Researcher: The target is a MarR family transcriptional regulator from Ellagibacter.

Target sequence: MASQSKKPKNKDAQLVDLFHHCAHVAVHRGNRSGGRSGTLSALLKTGPVSQRELAEVMNVRAATLSEQIARLDRAGLVERTPSEKDRRSVIVSLSEEGKKEARRCSRERTKYNEQLFSVLSDDDKAELISLLEKLSDHWSESNLDGGK

Starting minibinder sequence: GVSEEFRRAVDAIIAEHRAELRRRGVSPEQLRRAERILETLRARLLENEGLPVYEKGMLIEEAAELIQLDVVGDFDAYYNADDAAHDILWAAR

The predicted pose of the binder on its target:
Amino acid sequence: MASQSKKPKNKDAQLVDLFHHCAHVAVHRGNRSGGRSGTLSALLKTGPVSQRELAEVMNVRAATLSEQIARLDRAGLVERTPSEKDRRSVIVSLSEEGKKEARRCSRERTKYNEQLFSVLSDDDKAELISLLEKLSDHWSESNLDGGK
Amino acid sequence: GVSEEFRRAVDAIIAEHRAELRRRGVSPEQLRRAERILETLRARLLENEGLPVYEKGMLIEEAAELIQLDVVGDFDAYYNADDAAHDILWAAR
């Protein structure tokens, strides 16, 4: 197996390899501010929100988000206040400097996304979107058990 | 059995993590914890050359997450090393 790199792979295996590689490039690469740009962008969209709700929106672990929020707070980019409705909850919001940084990160992300797909025509993009939606629907509706 | 090309790729992946740890100036204790994780990664990759590329990529991601969250405590500390590791793996596929 290890010495057979030129042997043809089946198309399903090739697709999974490509999905993994492309997802890594699209999601992780080009993030010059590390992981915090995603948090700032999310806050720009949500406005003031509880830390728990923000973690749910971002689909990240609470501990990971808590560390990122602490870093942003030390950098003066966010503010944390107790919730009026639930004093056990903390509301996170962008400071004015945090808003400026979030907008900068958003512009850089948009530019990166454009570069990622610039090799594709509009027709290519439309076809790819259609195929990915078909797969996404199937995966959401199917009982996929990872080979059990 | 492991091909020399793959062995060199694995060694390069580990070297990228070590270089990033040095650039970050981690403590000797942090370095020792990270080195144990990296030795486990190296062993798993060498034992699993025949796995699909995405599965080897998942091993790389797991090690990066462990170092970033459990050793350094700084999610940004390994952004560049993880990117470099995936580039090396992809080139060696």

Modeller: All structures and binding effects here are computed estimates, untested by experiment.

Researcher: What does P52R/W90R do? The binder's Pro52, in a loop, grazes target Asp17, while Trp90 in helix 4 rests against target Asp17, Leu18 and His21.

Modeller: Predicted binding is weaker, with no reliable pose. Losing the broad tryptophan ring may matter, but the two substitutions cannot be separated.

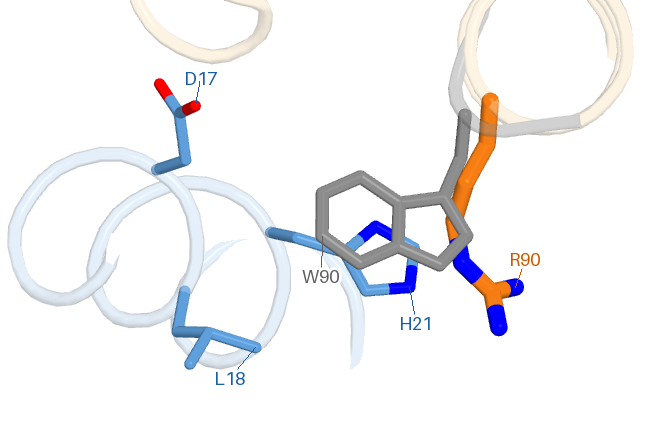
W90R overlaid on the earlier pose beside target Asp17, Leu18 and His21, with the old side chain gray, the new orange and target residues blue. The close-ups each come from a single predicted structure, whose polar contacts are dashed; some don't hold up in repeat predictions, and the text doesn't count them.

Researcher: And E61S/F75L/W90T? Besides Trp90, this replaces helix 3's Glu61, hydrogen-bonded to target His20, and helix 4's Phe75, against target Gly35.

Modeller: Predicted affinity falls, and the binder's placement becomes uncertain. All three side chains shrink, plausibly leaving too little contact surface.

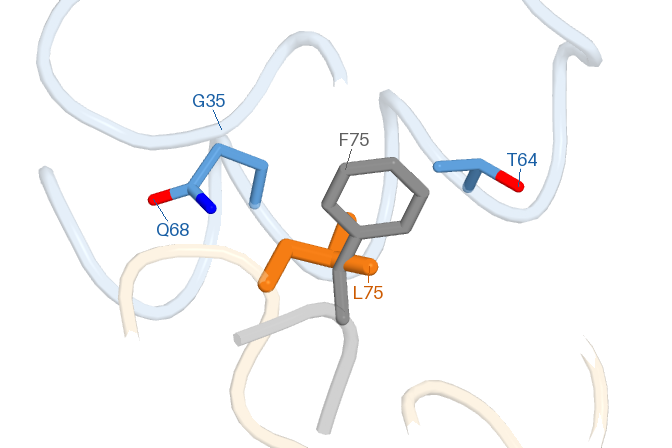
F75L with target Gly35, Thr64 and Gln68.

Researcher: H86R alone changes a helix 4 histidine that leans on target His24.

Modeller: Binding is predicted to be weaker. No dependable pose emerges, but a long, charged arginine may be a poor replacement for a compact ring there.

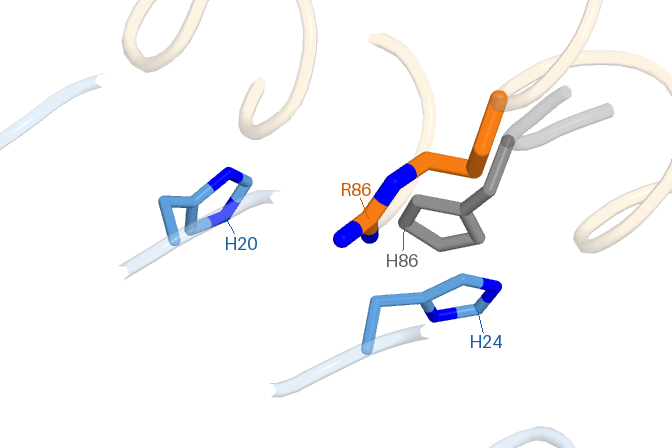
H86R with target His20 and His24.

Researcher: What about E49F/D76H/W90D? Loop residue Glu49 has no stable contact, Asp76 in helix 4 hydrogen-bonds to target Gly35's backbone, and Trp90 covers the patch around target Leu18.

Modeller: Predicted affinity falls, without a trustworthy pose, so the start remains the working design. One possible cause is putting a carboxylate near the target's acidic Asp17.

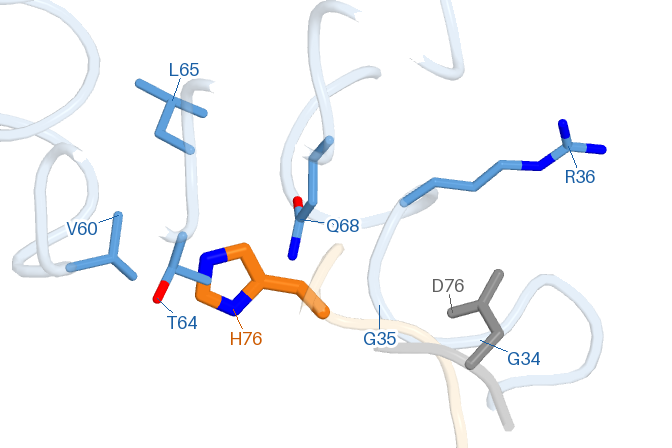
D76H overlaid on the earlier pose, near target Gly34, Gly35 and Arg36.

Researcher: Y54W alters helix 3, where Tyr54 touches target Val16, Asp17 and His20 and makes a backbone hydrogen bond with Asp17.

Modeller: Predicted binding is stronger, and this becomes the working design. Trp54 keeps those contacts, the pose shifts, and binder Asp76 gains a hydrogen bond to target Arg36's backbone. The larger ring probably covers the same patch more fully.

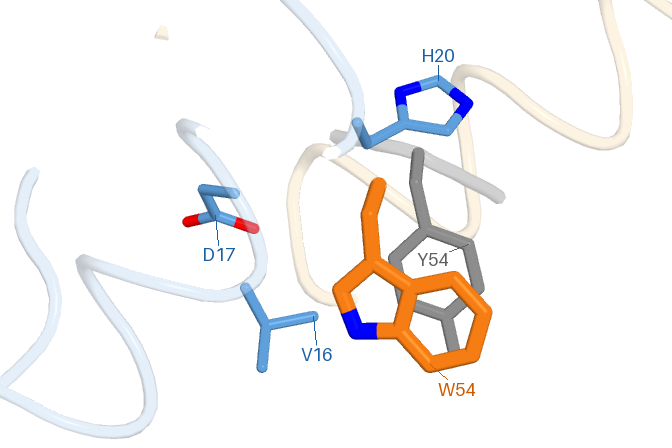
Y54W with target Val16, Asp17 and His20.

Researcher: R93E reverses the charge of the binder's terminal arginine, which has no lasting target contact.

Modeller: Predicted affinity falls sharply, and no convincing pose remains. Direct contacts do not explain this.

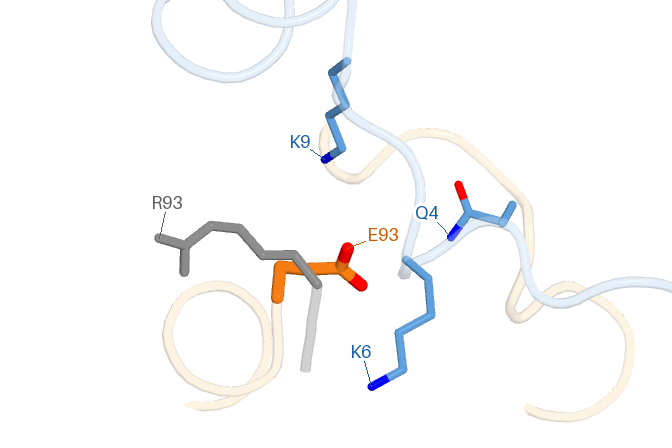
R93E with target Gln4, Lys6 and Lys9.

Researcher: How does E5Y/F75H/Y78W fare? Glu5 in helix 1 has no regular partner, Phe75 now lies against target Val60, and Tyr78 in helix 4 brushes target Arg32.

Modeller: It gives weaker predicted binding. Tyr5 skims target Gln4 and Lys6, His75 meets target Gly34, and Trp78 holds no contact. Binder Asp76 loses its bond to target Arg36. Histidine may be too polar to replace phenylalanine, though its effect is not isolated.

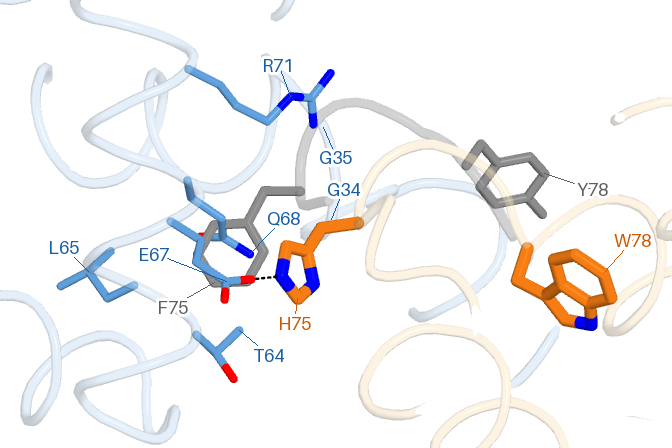
F75H/Y78W with target residues including Gly34, Thr64 and Gln68.

Researcher: Consider G57A/L66E/N80E. In helix 3, Gly57 just reaches target His20. Neither Leu66 in that helix nor Asn80 in helix 4 consistently touches the target.

Modeller: Predicted affinity rises, and all three join the working design. Ala57 still only grazes His20, neither glutamate finds a steady partner, and the pose shifts, costing binder Asp76 its bond to target Arg36. The contacts leave the gain unexplained, although alanine might stabilize the helix better than glycine.

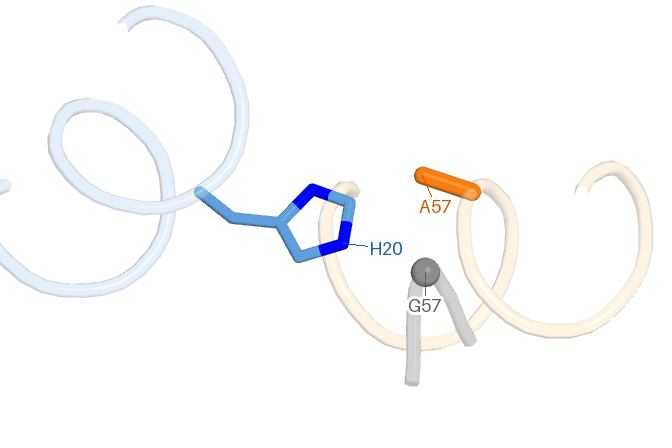
G57A with target His20.

Researcher: And V2M/V53T? Loop residue Val2 has no settled contact. Val53 in helix 3 sits against target Asp17 and shares a backbone hydrogen bond with it.

Modeller: Predicted binding is much weaker. Met2 stays unengaged, and Thr53 keeps the hydrogen bond but loses the packing. The pose moves, separating binder Trp90 from target Leu18. Exchanging a valine methyl for a hydroxyl may disturb a close fit.

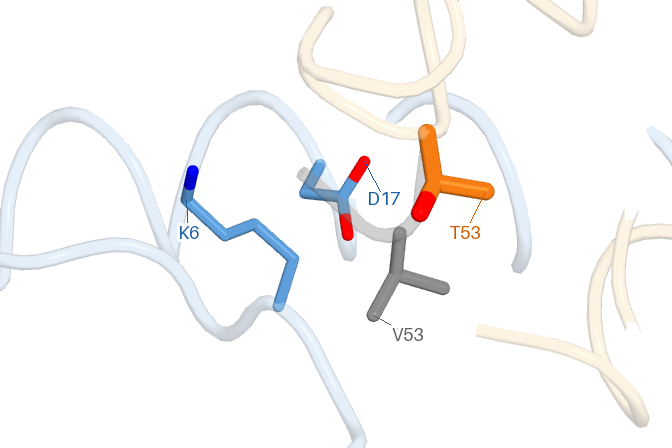
V53T with target Lys6 and Asp17.

Researcher: T40V/Q68F changes Thr40 in helix 2 and Gln68 in helix 3, neither in steady contact with the target.

Modeller: Predicted affinity rises greatly, making this the working design. Neither new side chain engages the target, but the pose shifts. Binder Glu65 forms a salt bridge with target Arg61, while Leu69 contacts that arginine and makes a backbone hydrogen bond with target Thr64. Binder Trp54 loses its packing against target Asp17, and Glu61 its bond to target His20. The more hydrophobic pair may act indirectly, by adjusting how the binder's helices fit together.

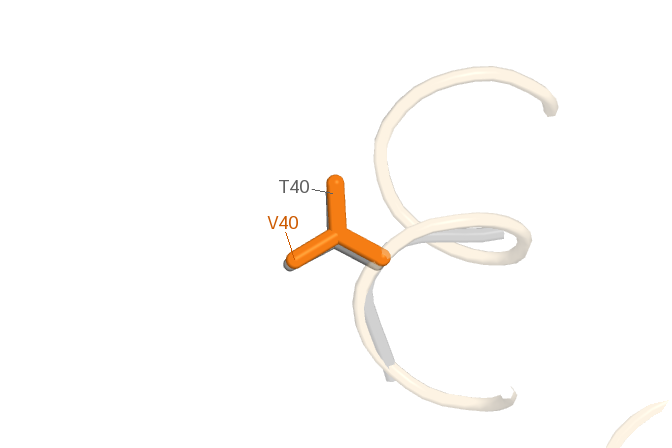
T40V, with the old binder overlaid on the new pose and no target residue near enough to draw.

Researcher: D87W replaces a helix 4 aspartate that forms a salt bridge with target Arg29.

Modeller: The result is far weaker predicted binding. Trp87 touches target His21, Val25 and Arg29, and contacts appear elsewhere, but binder Glu65 and Leu69 lose their hold on target Arg61. Extra packing apparently cannot repay the lost charge pairs.

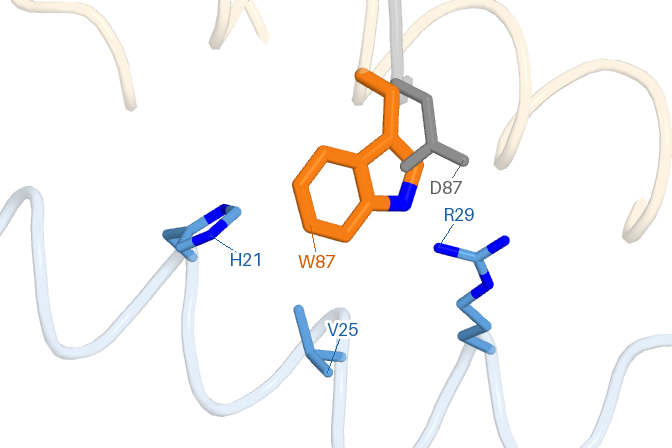
D87W with target His21, Val25 and Arg29.

Researcher: What of E80K? Binder Glu80 now makes a salt bridge with target Arg32.

Modeller: Predicted affinity falls steeply. Lys80 has no stable partner, and contacts rearrange, again breaking binder Glu65's bridge to target Arg61. The lysine is probably repelled by this arginine-rich surface.

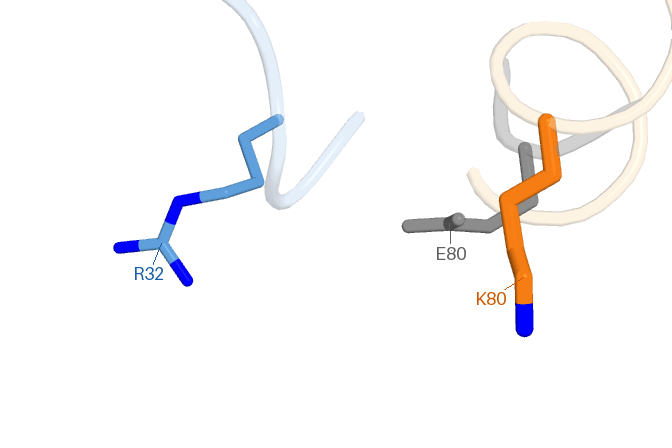
E80K with target Arg32.

Researcher: V53Y puts an aromatic ring where binder Val53 meets target Asp17.

Modeller: Binding is predicted to be much weaker. Tyr53 reaches target Asp17, His20 and His21, but the backbone hydrogen bond goes, as do binder Glu65's bridge and Leu69's packing with target Arg61. The bulk may push the binder out of register.

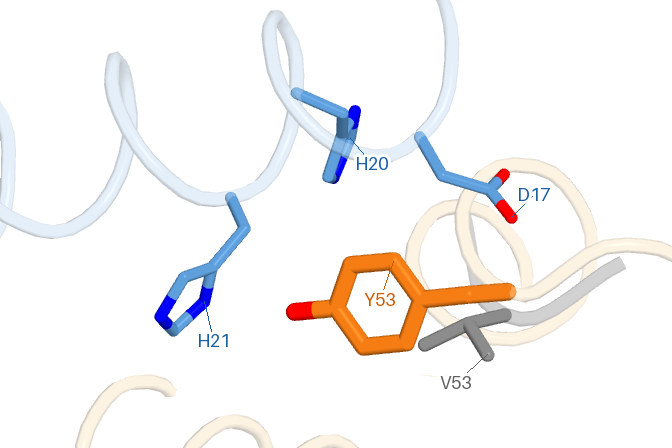
V53Y with target Asp17, His20 and His21.

Researcher: In E61F/D70E/D76S, the old Glu61 brushes target His28, and helix 3's Asp70 pairs with target Arg61. Asp76 nestles against target Gly35 and Arg36, hydrogen-bonding to the latter's backbone and to target Gln68.

Modeller: There is a large fall in predicted affinity, with no clear pose. Serine may be unable to sustain Asp76's network, though either other substitution could contribute.

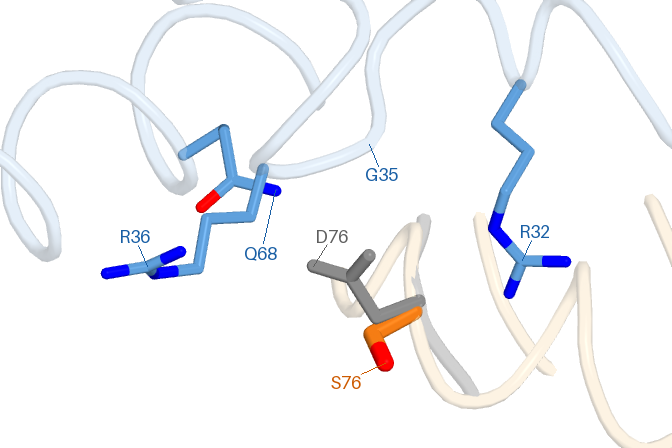
D76S overlaid on the earlier pose, with target Arg32, Gly35, Arg36 and Gln68.

Researcher: And M58S/G73Y/W90Y? Met58 in helix 3 skims target His20, loop residue Gly73 makes a backbone hydrogen bond with target Arg71, and Trp90 still covers target Asp17, Leu18 and His21.

Modeller: Predicted binding is far weaker, and the binder cannot be placed reliably. The loop may need glycine's flexibility, or tyrosine may cover too little of Trp90's patch.

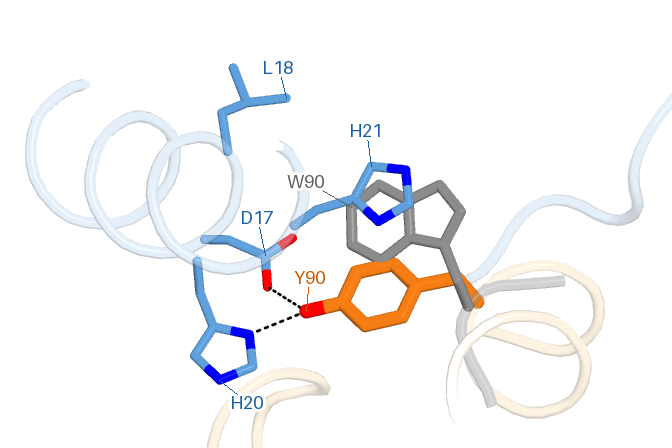
W90Y with target Asp17, Leu18, His20 and His21.

Researcher: E61Y/E65Y/D74N replaces three binder acids: Glu61, lightly touching target His28; Glu65, paired with target Arg61; and the loop's Asp74, against target Arg71.

Modeller: Predicted affinity falls a long way. Tyr61 has no firm contact, while Tyr65 and Asn74 only graze their arginines. Despite new contacts elsewhere, removing negative charge likely reduces attraction to this basic region.

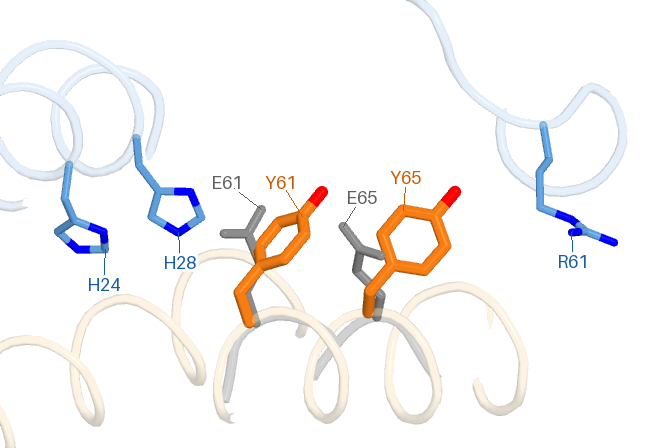
E61Y/E65Y with target His24, His28 and Arg61.

Researcher: What happens with E65K/Y79K/D83Y? Glu65 pairs with target Arg61. In helix 4, Tyr79 lies along target His28, Arg32 and Ser33, bonding to the serine's backbone, and Asp83 bridges target Arg29 and Arg32.

Modeller: Much weaker binding is predicted, with no credible pose. Removing two acids and adding two lysines beside arginines plausibly turns attraction into repulsion.

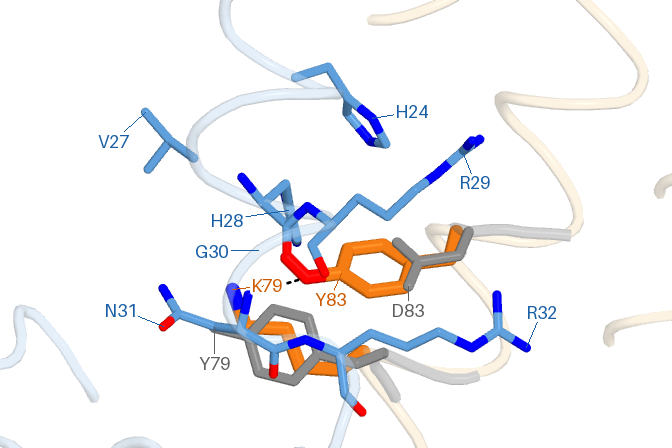
Y79K/D83Y with target residues including His28, Arg29 and Arg32.

Researcher: Which design comes out best overall?

Modeller: The one carrying T40V/Y54W/G57A/L66E/Q68F/N80E, which has a confidently modeled interface and far stronger predicted binding than the start.

Its sequence: GVSEEFRRAVDAIIAEHRAELRRRGVSPEQLRRAERILEVLRARLLENEGLPVWEKAMLIEEAAEEIFLDVVGDFDAYYEADDAAHDILWAAR

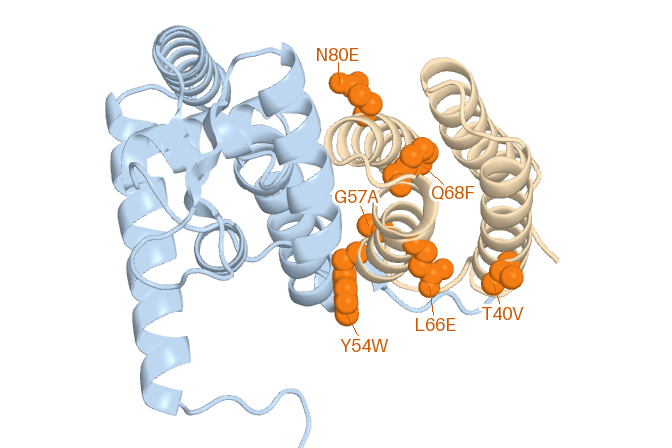
The final complex, with the target pale blue, the binder pale orange and side chains differing from the start as orange spheres.

Researcher: So what does this target want from a binder?

Modeller: The predictions favor acids facing its arginines: binder Glu65 and Asp70 at target Arg61, and binder Glu80, Asp83 and Asp87 at target Arg29 and Arg32. Binder Gly73 and Asp76 add hydrogen bonds.

They also favor rings for packing: binder Trp54 and Trp90 along target Val16 to His21, binder His86, Tyr78 and Tyr79 against the target's histidines, and binder Phe75 against target Val60 and Leu65. Binder position 53 suits compact, nonpolar valine over threonine or tyrosine, and the Val40 and Phe68 pair appears to help indirectly.

The predictions argue against trading salt bridges for bulk, placing lysines opposite the arginines, or reversing the charge of binder Arg93. Replacing Trp90 also looks risky, though it never changes alone.